# Substitutions in a minibinder against a putative gamma-glutamylcyclotransferase

The target is a putative gamma-glutamylcyclotransferase from Mortierellaceae.

Target sequence: MTDPHPCFFYGSLMSTRVLNSVTRPGPEANLYTVPAAIRGYVRYSYHNEPYPGMIATKEEGCIVEGLLVFGHSLMDRFRLDQFEGSEYTREILSVKVLAPVPGDFNVMNGKKPLAAGDVIQSYVYVFTGPHAHLDQSRPWDYEAFKRDHLELWMSTSSDFV

Starting binder sequence: MKNYTKEELKEIVEKNPTLREAAEVIGEEKFDLFVEFMNGSDDDIATDIEIGEAFLQFLEENQ

Modelled complex:
């Protein structure tokens, strides 16, 4: 079965190590990743956890950059749903690709090639838990996550052990 | 030997958005076949995750 939309990742799943631990791709996996951005959202650190939550905002000019991944299977989407849990909801939202995408990966749009700047529909895991769980004074920083938290988190969290 | 009810398997499947969507597409008749498939297995214990993966494998094999 074919996954109908690509998925946009803005948090810990931007790490190939984290993503592969969740989806466990086999040798037949055929994935394509590009930088992408979503407008109208802000990304905050989760209180006392190394990962973020992203929520909608009416504030002008707010953009979250992340990675857009094409080619996931239905099994991959199931595993991602399980990993994200009840505080995140998978929604279909518009995202802008920031680099070209070969047409073969754009299955839902007639295999049309995408150019940087094109907008498409994507799955996105939006934070829908209590907003008090997010530290809205602390924007989330991916490079700091990779440097300071990734190894310990993957070695200690029940999601990975 | 585990004996699954349809209601037990539906509860597990419907908790995951991907599995729920797939179950809606195949309909009740195919879901009944999935229940029979699970009860024909020699597995004594399966987690919700293992049941979900078995459901997707069942769908692939019964396209």

All structures and binding outcomes here are computed predictions, with no experimental measurements behind them.

## 1. Pro17Tyr

What does Pro17Tyr, in the binder's second helix, do to the starting design?

Prediction: Predicted binding is much weaker. Pro17 rests against target Asp81, whereas the tyrosine variant cannot be placed reliably on the target. The bulky aromatic ring may not fit, or the helix may need proline's rigidity near its start. The starting sequence remains the working design.

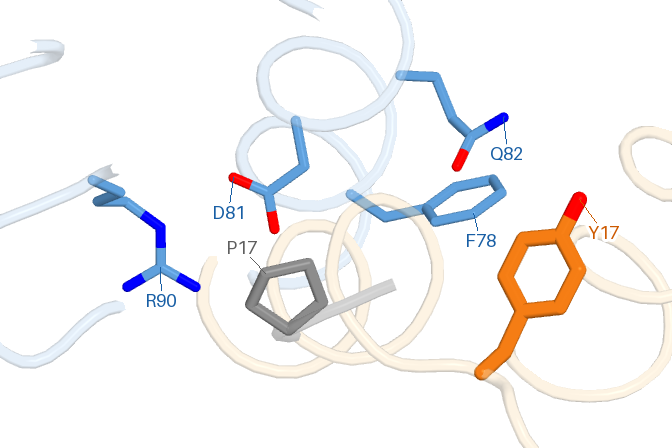
Pro17Tyr is overlaid on the earlier pose, with the old side chain gray, the new one orange, and target Phe78, Asp81, Gln82 and Arg90 blue. Each close-up shows one of several predicted models, with close polar atoms joined by dashes; the discussion ignores those that don't recur across predictions.

## 2. Ala22Glu and Leu59Ile

How does the binder fare with Ala22Glu in helix 2 and Leu59Ile in helix 4?

Prediction: The variant outperforms the working design in silico. Ala22 has no steady partner, but the longer Glu22 reaches target Leu74, probably using the nonpolar stem of its side chain. Ile59 gives up the contact that Leu59 makes with target Met1. The new packing may outweigh that loss, though neither substitution is tested alone. Both are carried forward.

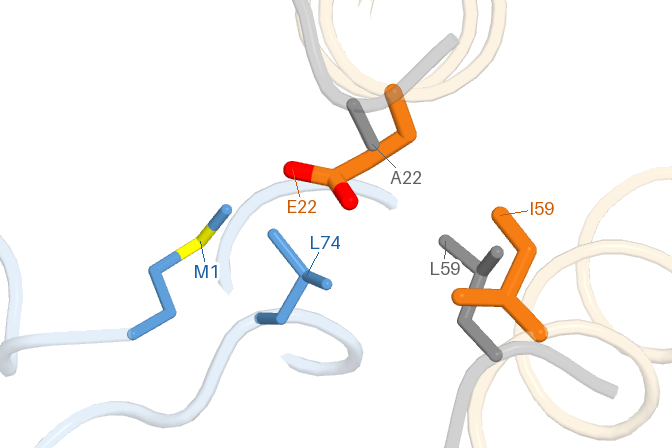
Ala22Glu and Leu59Ile are shown with target Met1 and Leu74.

## 3. Phe34Trp

What follows from Phe34Trp, which enlarges an aromatic side chain in the binder's third helix?

Prediction: Predicted affinity rises. Neither residue makes steady contact with the target, so the contacts do not explain the gain. The larger ring might improve the binder's internal packing. Trp34 joins the working design.

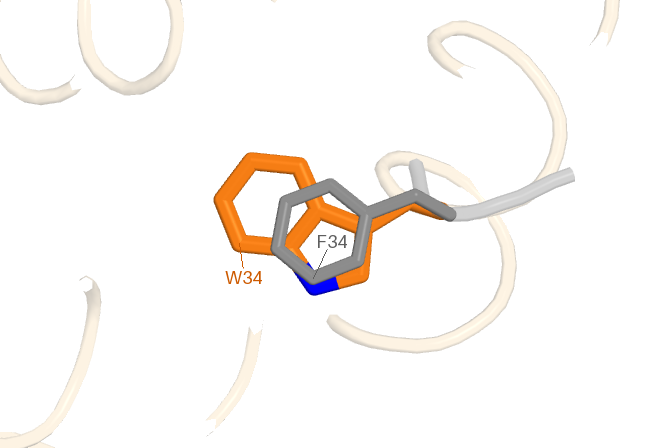
Phe34Trp is shown with no target residue close enough to draw.

## 4. Asp48Tyr and Leu56Met

What is the effect of combining Asp48Tyr and Leu56Met in binder helix 4?

Prediction: The predicted effect is strongly negative. Asp48 only grazes target Gln82, while Leu56 sits against a hydrophobic patch formed by target Leu74, Met75 and Phe78. With both replaced, no dependable binding arrangement emerges. Flexible methionine may fit the patch less well than branched leucine, or tyrosine may crowd the interface, but the two effects cannot be separated. Neither substitution is kept.

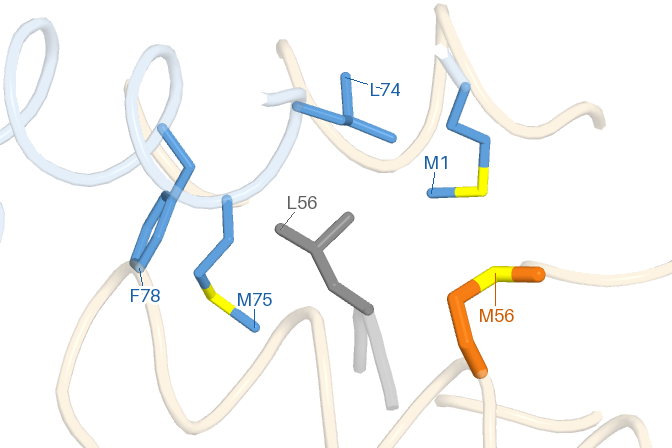
Leu56Met is overlaid on the earlier pose beside target Met1, Leu74, Met75 and Phe78.

## 5. Asn16Lys

How does the binder respond to Asn16Lys in the loop leading into helix 2?

Prediction: Predicted affinity falls sharply. Asn16 lies against target Phe78 and hydrogen-bonds to its backbone and to target Gln82. With lysine, the binder's position becomes uncertain. A short amide can both donate and accept hydrogen bonds, while lysine is longer, charged and only a donor, so it probably cannot reproduce this geometry. Asn16 stays.

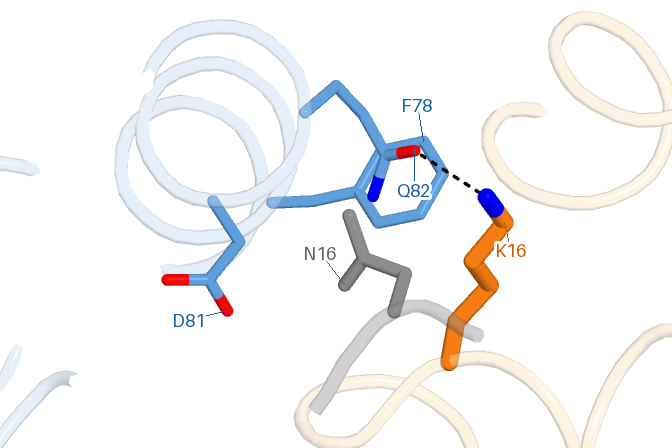
Asn16Lys appears with target Phe78, Asp81 and Gln82.

## 6. Ser41Thr

Ser41Thr adds a methyl group in a binder loop. What is the result?

Prediction: Predicted binding is about the same. Neither serine nor threonine has a steady partner on the target, which fits a neutral exchange of similar side chains. The working design keeps Ser41.

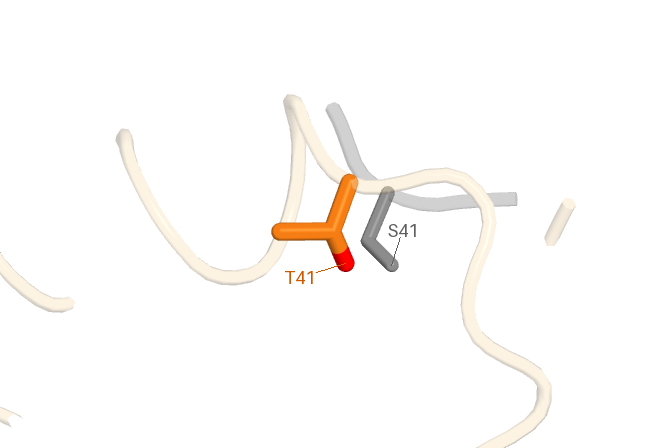
Ser41Thr is pictured with no target residue in drawing range.

## 7. Leu56His

What happens when Leu56His places an imidazole ring in binder helix 4?

Prediction: This variant underperforms in silico by a wide margin. His56 still touches target Leu74 and Met75 but loses leucine's contact with target Phe78. Binder Thr18 and Glu22 also lose their packing against target Leu74. A flat, polar ring seems poorly matched to this hydrophobic patch, and it may shift how helix 2 sits as well. Leu56 is retained.

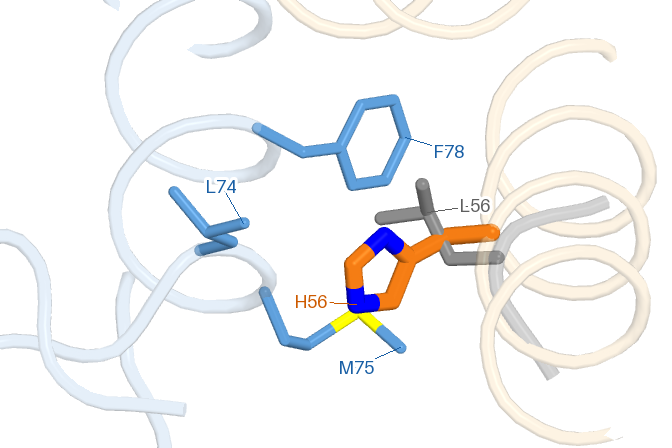
Leu56His is shown beside target Leu74, Met75 and Phe78.

## 8. Ile49Met

How does Ile49Met, also in binder helix 4, compare with the working design?

Prediction: Predicted binding is stronger. Ile49 touches target Gln82, and Met49 keeps that contact while also reaching target Phe78. Its longer, unbranched side chain probably bends toward the aromatic ring, a favorable partner for methionine's sulfur and nonpolar carbons. Met49 is carried forward.

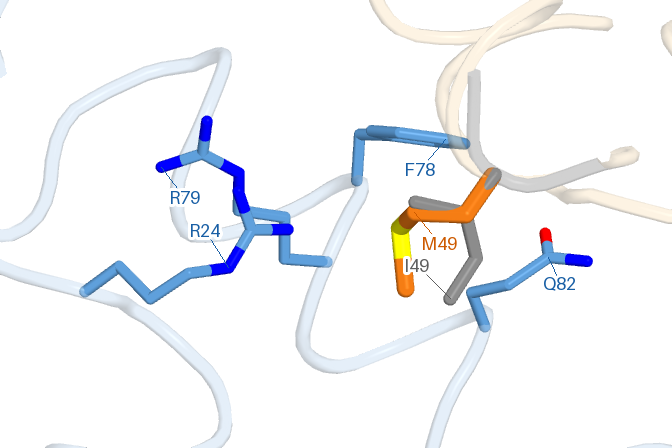
Ile49Met appears among target Arg24, Phe78, Arg79 and Gln82.

## 9. Asn16His and Thr18Arg

What comes of pairing Asn16His and Thr18Arg around the start of binder helix 2?

Prediction: Predicted affinity falls steeply. In the working design, Thr18 nestles against target Leu74 and Phe78 and hydrogen-bonds to target Arg77, Asp81 and Arg90, with its backbone also bonding to Asp81. Binder Asn16 adds its bonds to target Phe78 and Gln82. The variant has no trustworthy placement. A long, positive arginine could be crowded and repelled beside the target's arginines, although histidine may contribute too. Both substitutions are dropped.

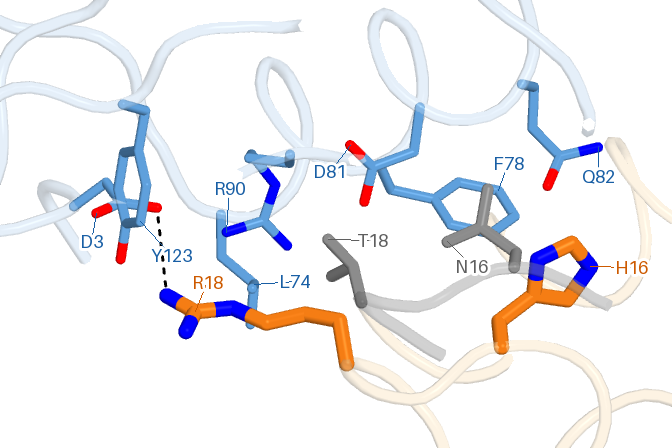
Asn16His and Thr18Arg are shown with target Asp3, Leu74, Phe78, Asp81, Gln82, Arg90 and Tyr123.

## 10. Glu60Asp

What does Glu60Asp do by shortening an acidic side chain in binder helix 4?

Prediction: The predicted effect is roughly neutral. The negative charge is preserved, and neither residue engages the target consistently, so side-chain length seems to matter little here. Glu60 remains.

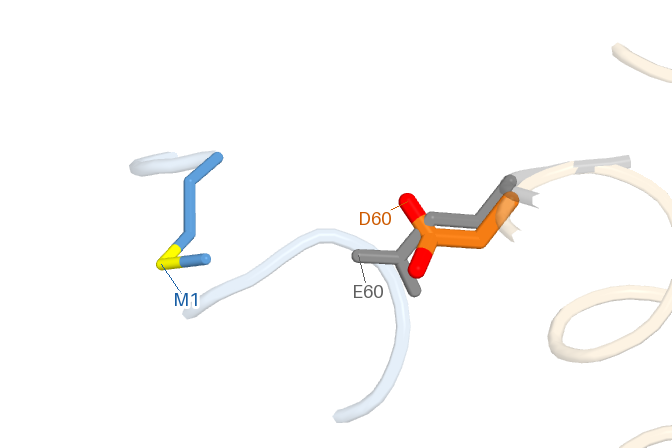
Glu60Asp is drawn with target Met1.

## 11. Asn3Asp and Tyr4Phe

How do Asn3Asp and Tyr4Phe, in the binder's N-terminal loop, affect the design?

Prediction: The variant performs about as well as the working design in silico. One substitution adds a charge and the other removes a hydroxyl, but neither position holds a contact with the target before or after. Neither is adopted.

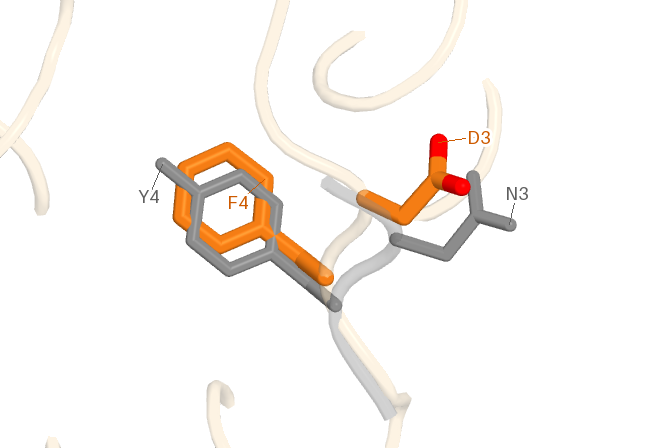
Asn3Asp and Tyr4Phe appear with no target residue near enough to include.

## 12. Ser41Thr

What does the loop substitution Ser41Thr do now that the binder carries Met49?

Prediction: Predicted affinity is again essentially unchanged. Position 41 still forms no lasting contact with the target, whichever residue occupies it. Serine stays.

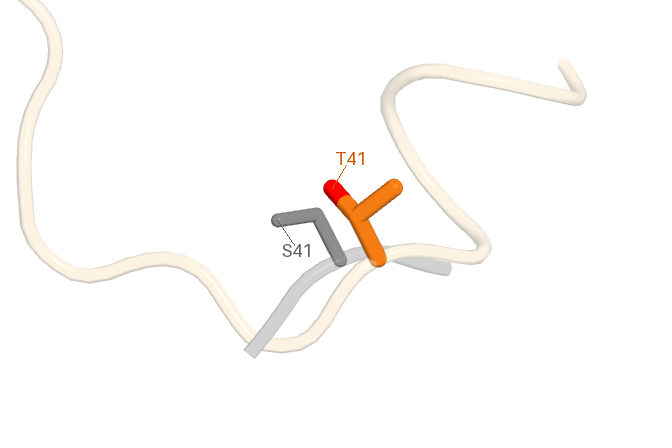
Ser41Thr is shown with the target too distant to draw.

## 13. Thr18Asn

Thr18Asn exchanges one small polar residue for another in binder helix 2. How does it fare?

Prediction: Predicted binding is far weaker. Thr18 hydrogen-bonds to target Arg77, Asp81 and Arg90 while touching target Leu74 and Phe78, but the asparagine variant finds no convincing fit. Threonine offers a hydroxyl and a methyl close to the backbone. Asparagine holds its polar groups farther out and lacks the methyl, so, like arginine, it probably cannot serve both roles. Thr18 is kept.

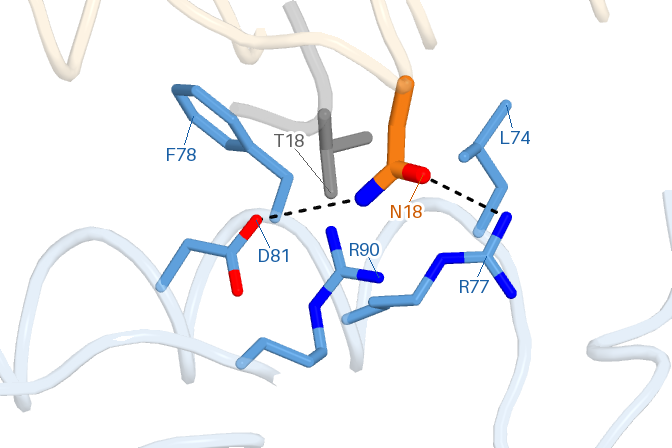
Thr18Asn is shown among target Leu74, Arg77, Phe78, Asp81 and Arg90.

## 14. Asn16Lys and Asp48Ile

What happens when the binder's loop substitution Asn16Lys is combined with Asp48Ile in helix 4?

Prediction: The pair has a large negative predicted effect. Asn16 hydrogen-bonds to target Phe78 and Gln82, residues that Asp48 merely brushes, and the variant cannot be positioned with any certainty. Asn16Lys alone already lowers predicted affinity sharply and could account for this result, leaving the effect of Asp48Ile unknown. The working design is unchanged.

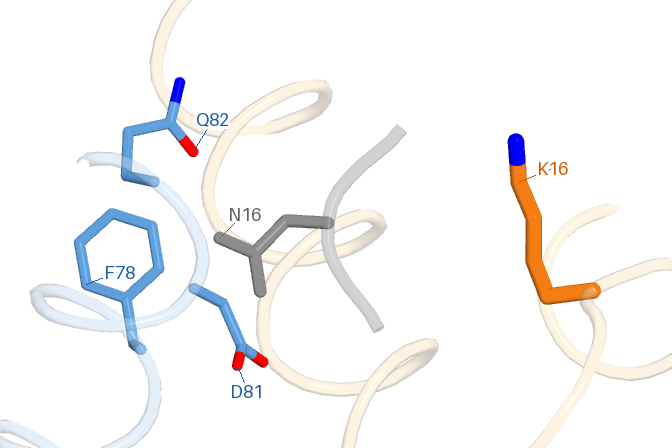
Asn16Lys is overlaid on the earlier pose with target Phe78, Asp81 and Gln82.

## 15. Asp42Glu

What results when Asp42Glu lengthens an acidic side chain in a binder loop?

Prediction: Predicted binding stays about level. Asp42 has no regular partner on the target, and the extra reach of Glu42 finds none either. The working design retains Asp42.

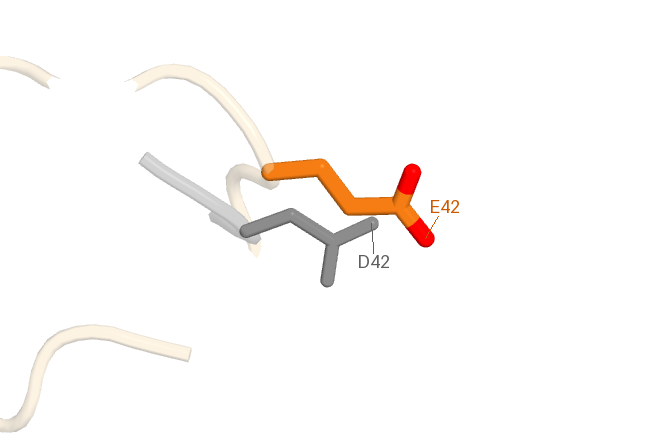
Asp42Glu is pictured with no target residue close enough to show.

## 16. Leu19Phe

How does Leu19Phe, which brings an aromatic ring to binder helix 2, compare?

Prediction: The variant underperforms in silico. Both Leu19 and Phe19 lie against target Phe78, so the contacts alone do not explain the decline. The larger, more rigid ring may fit the available space less well. Leu19 stays.

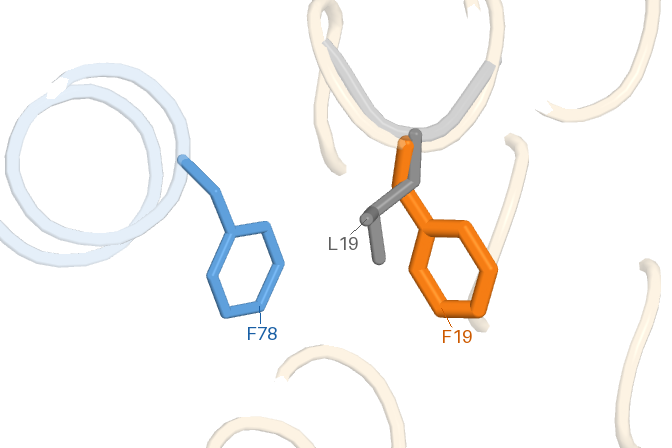
Leu19Phe is shown next to target Phe78.

## The resulting design and what the target favors

The best design overall comes from variant 8 and carries Ala22Glu, Phe34Trp, Ile49Met and Leu59Ile. It far outperforms the starting design in silico, and its interface is modelled with confidence.

Final binder sequence: MKNYTKEELKEIVEKNPTLREEAEVIGEEKFDLWVEFMNGSDDDIATDMEIGEAFLQFIEENQ

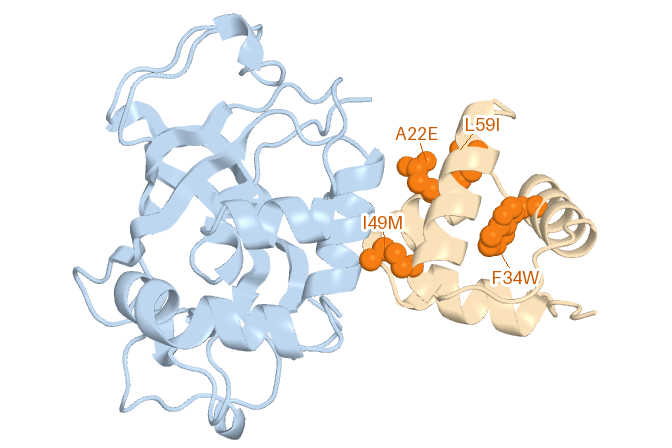
The whole final complex is shown with the target pale blue, the binder pale orange, and side chains that differ from the start as orange spheres.

The predictions favor a binder that covers the target's hydrophobic helical patch of Leu74, Met75 and Phe78 with aliphatic side chains. On the binder, that means leucine at 19 and 56 and a flexible methionine at 49. Binder Glu22 extends the packing to target Leu74, though its benefit is seen only together with Ile59. Binder Trp34 helps without steady target contact.

Around the patch, the predictions favor short polar side chains: binder Asn16 for the target's Phe78 backbone and Gln82, and binder Thr18 for target Arg77, Asp81 and Arg90. Between them, compact Pro17 meets target Asp81. Binder Glu53 forms salt bridges with target Arg24 and Arg79 and lies against target Met75 and Phe78, suggesting that a long acidic residue suits this position, although no variant tests it.

The predictions argue against lysine at binder position 16, tyrosine at 17, asparagine at 18, phenylalanine at 19 and histidine at 56. Asn16His with Thr18Arg and Asp48Tyr with Leu56Met are disfavored as pairs. The conservative substitutions tried at binder positions 3, 4, 41, 42 and 60 leave predicted binding about the same.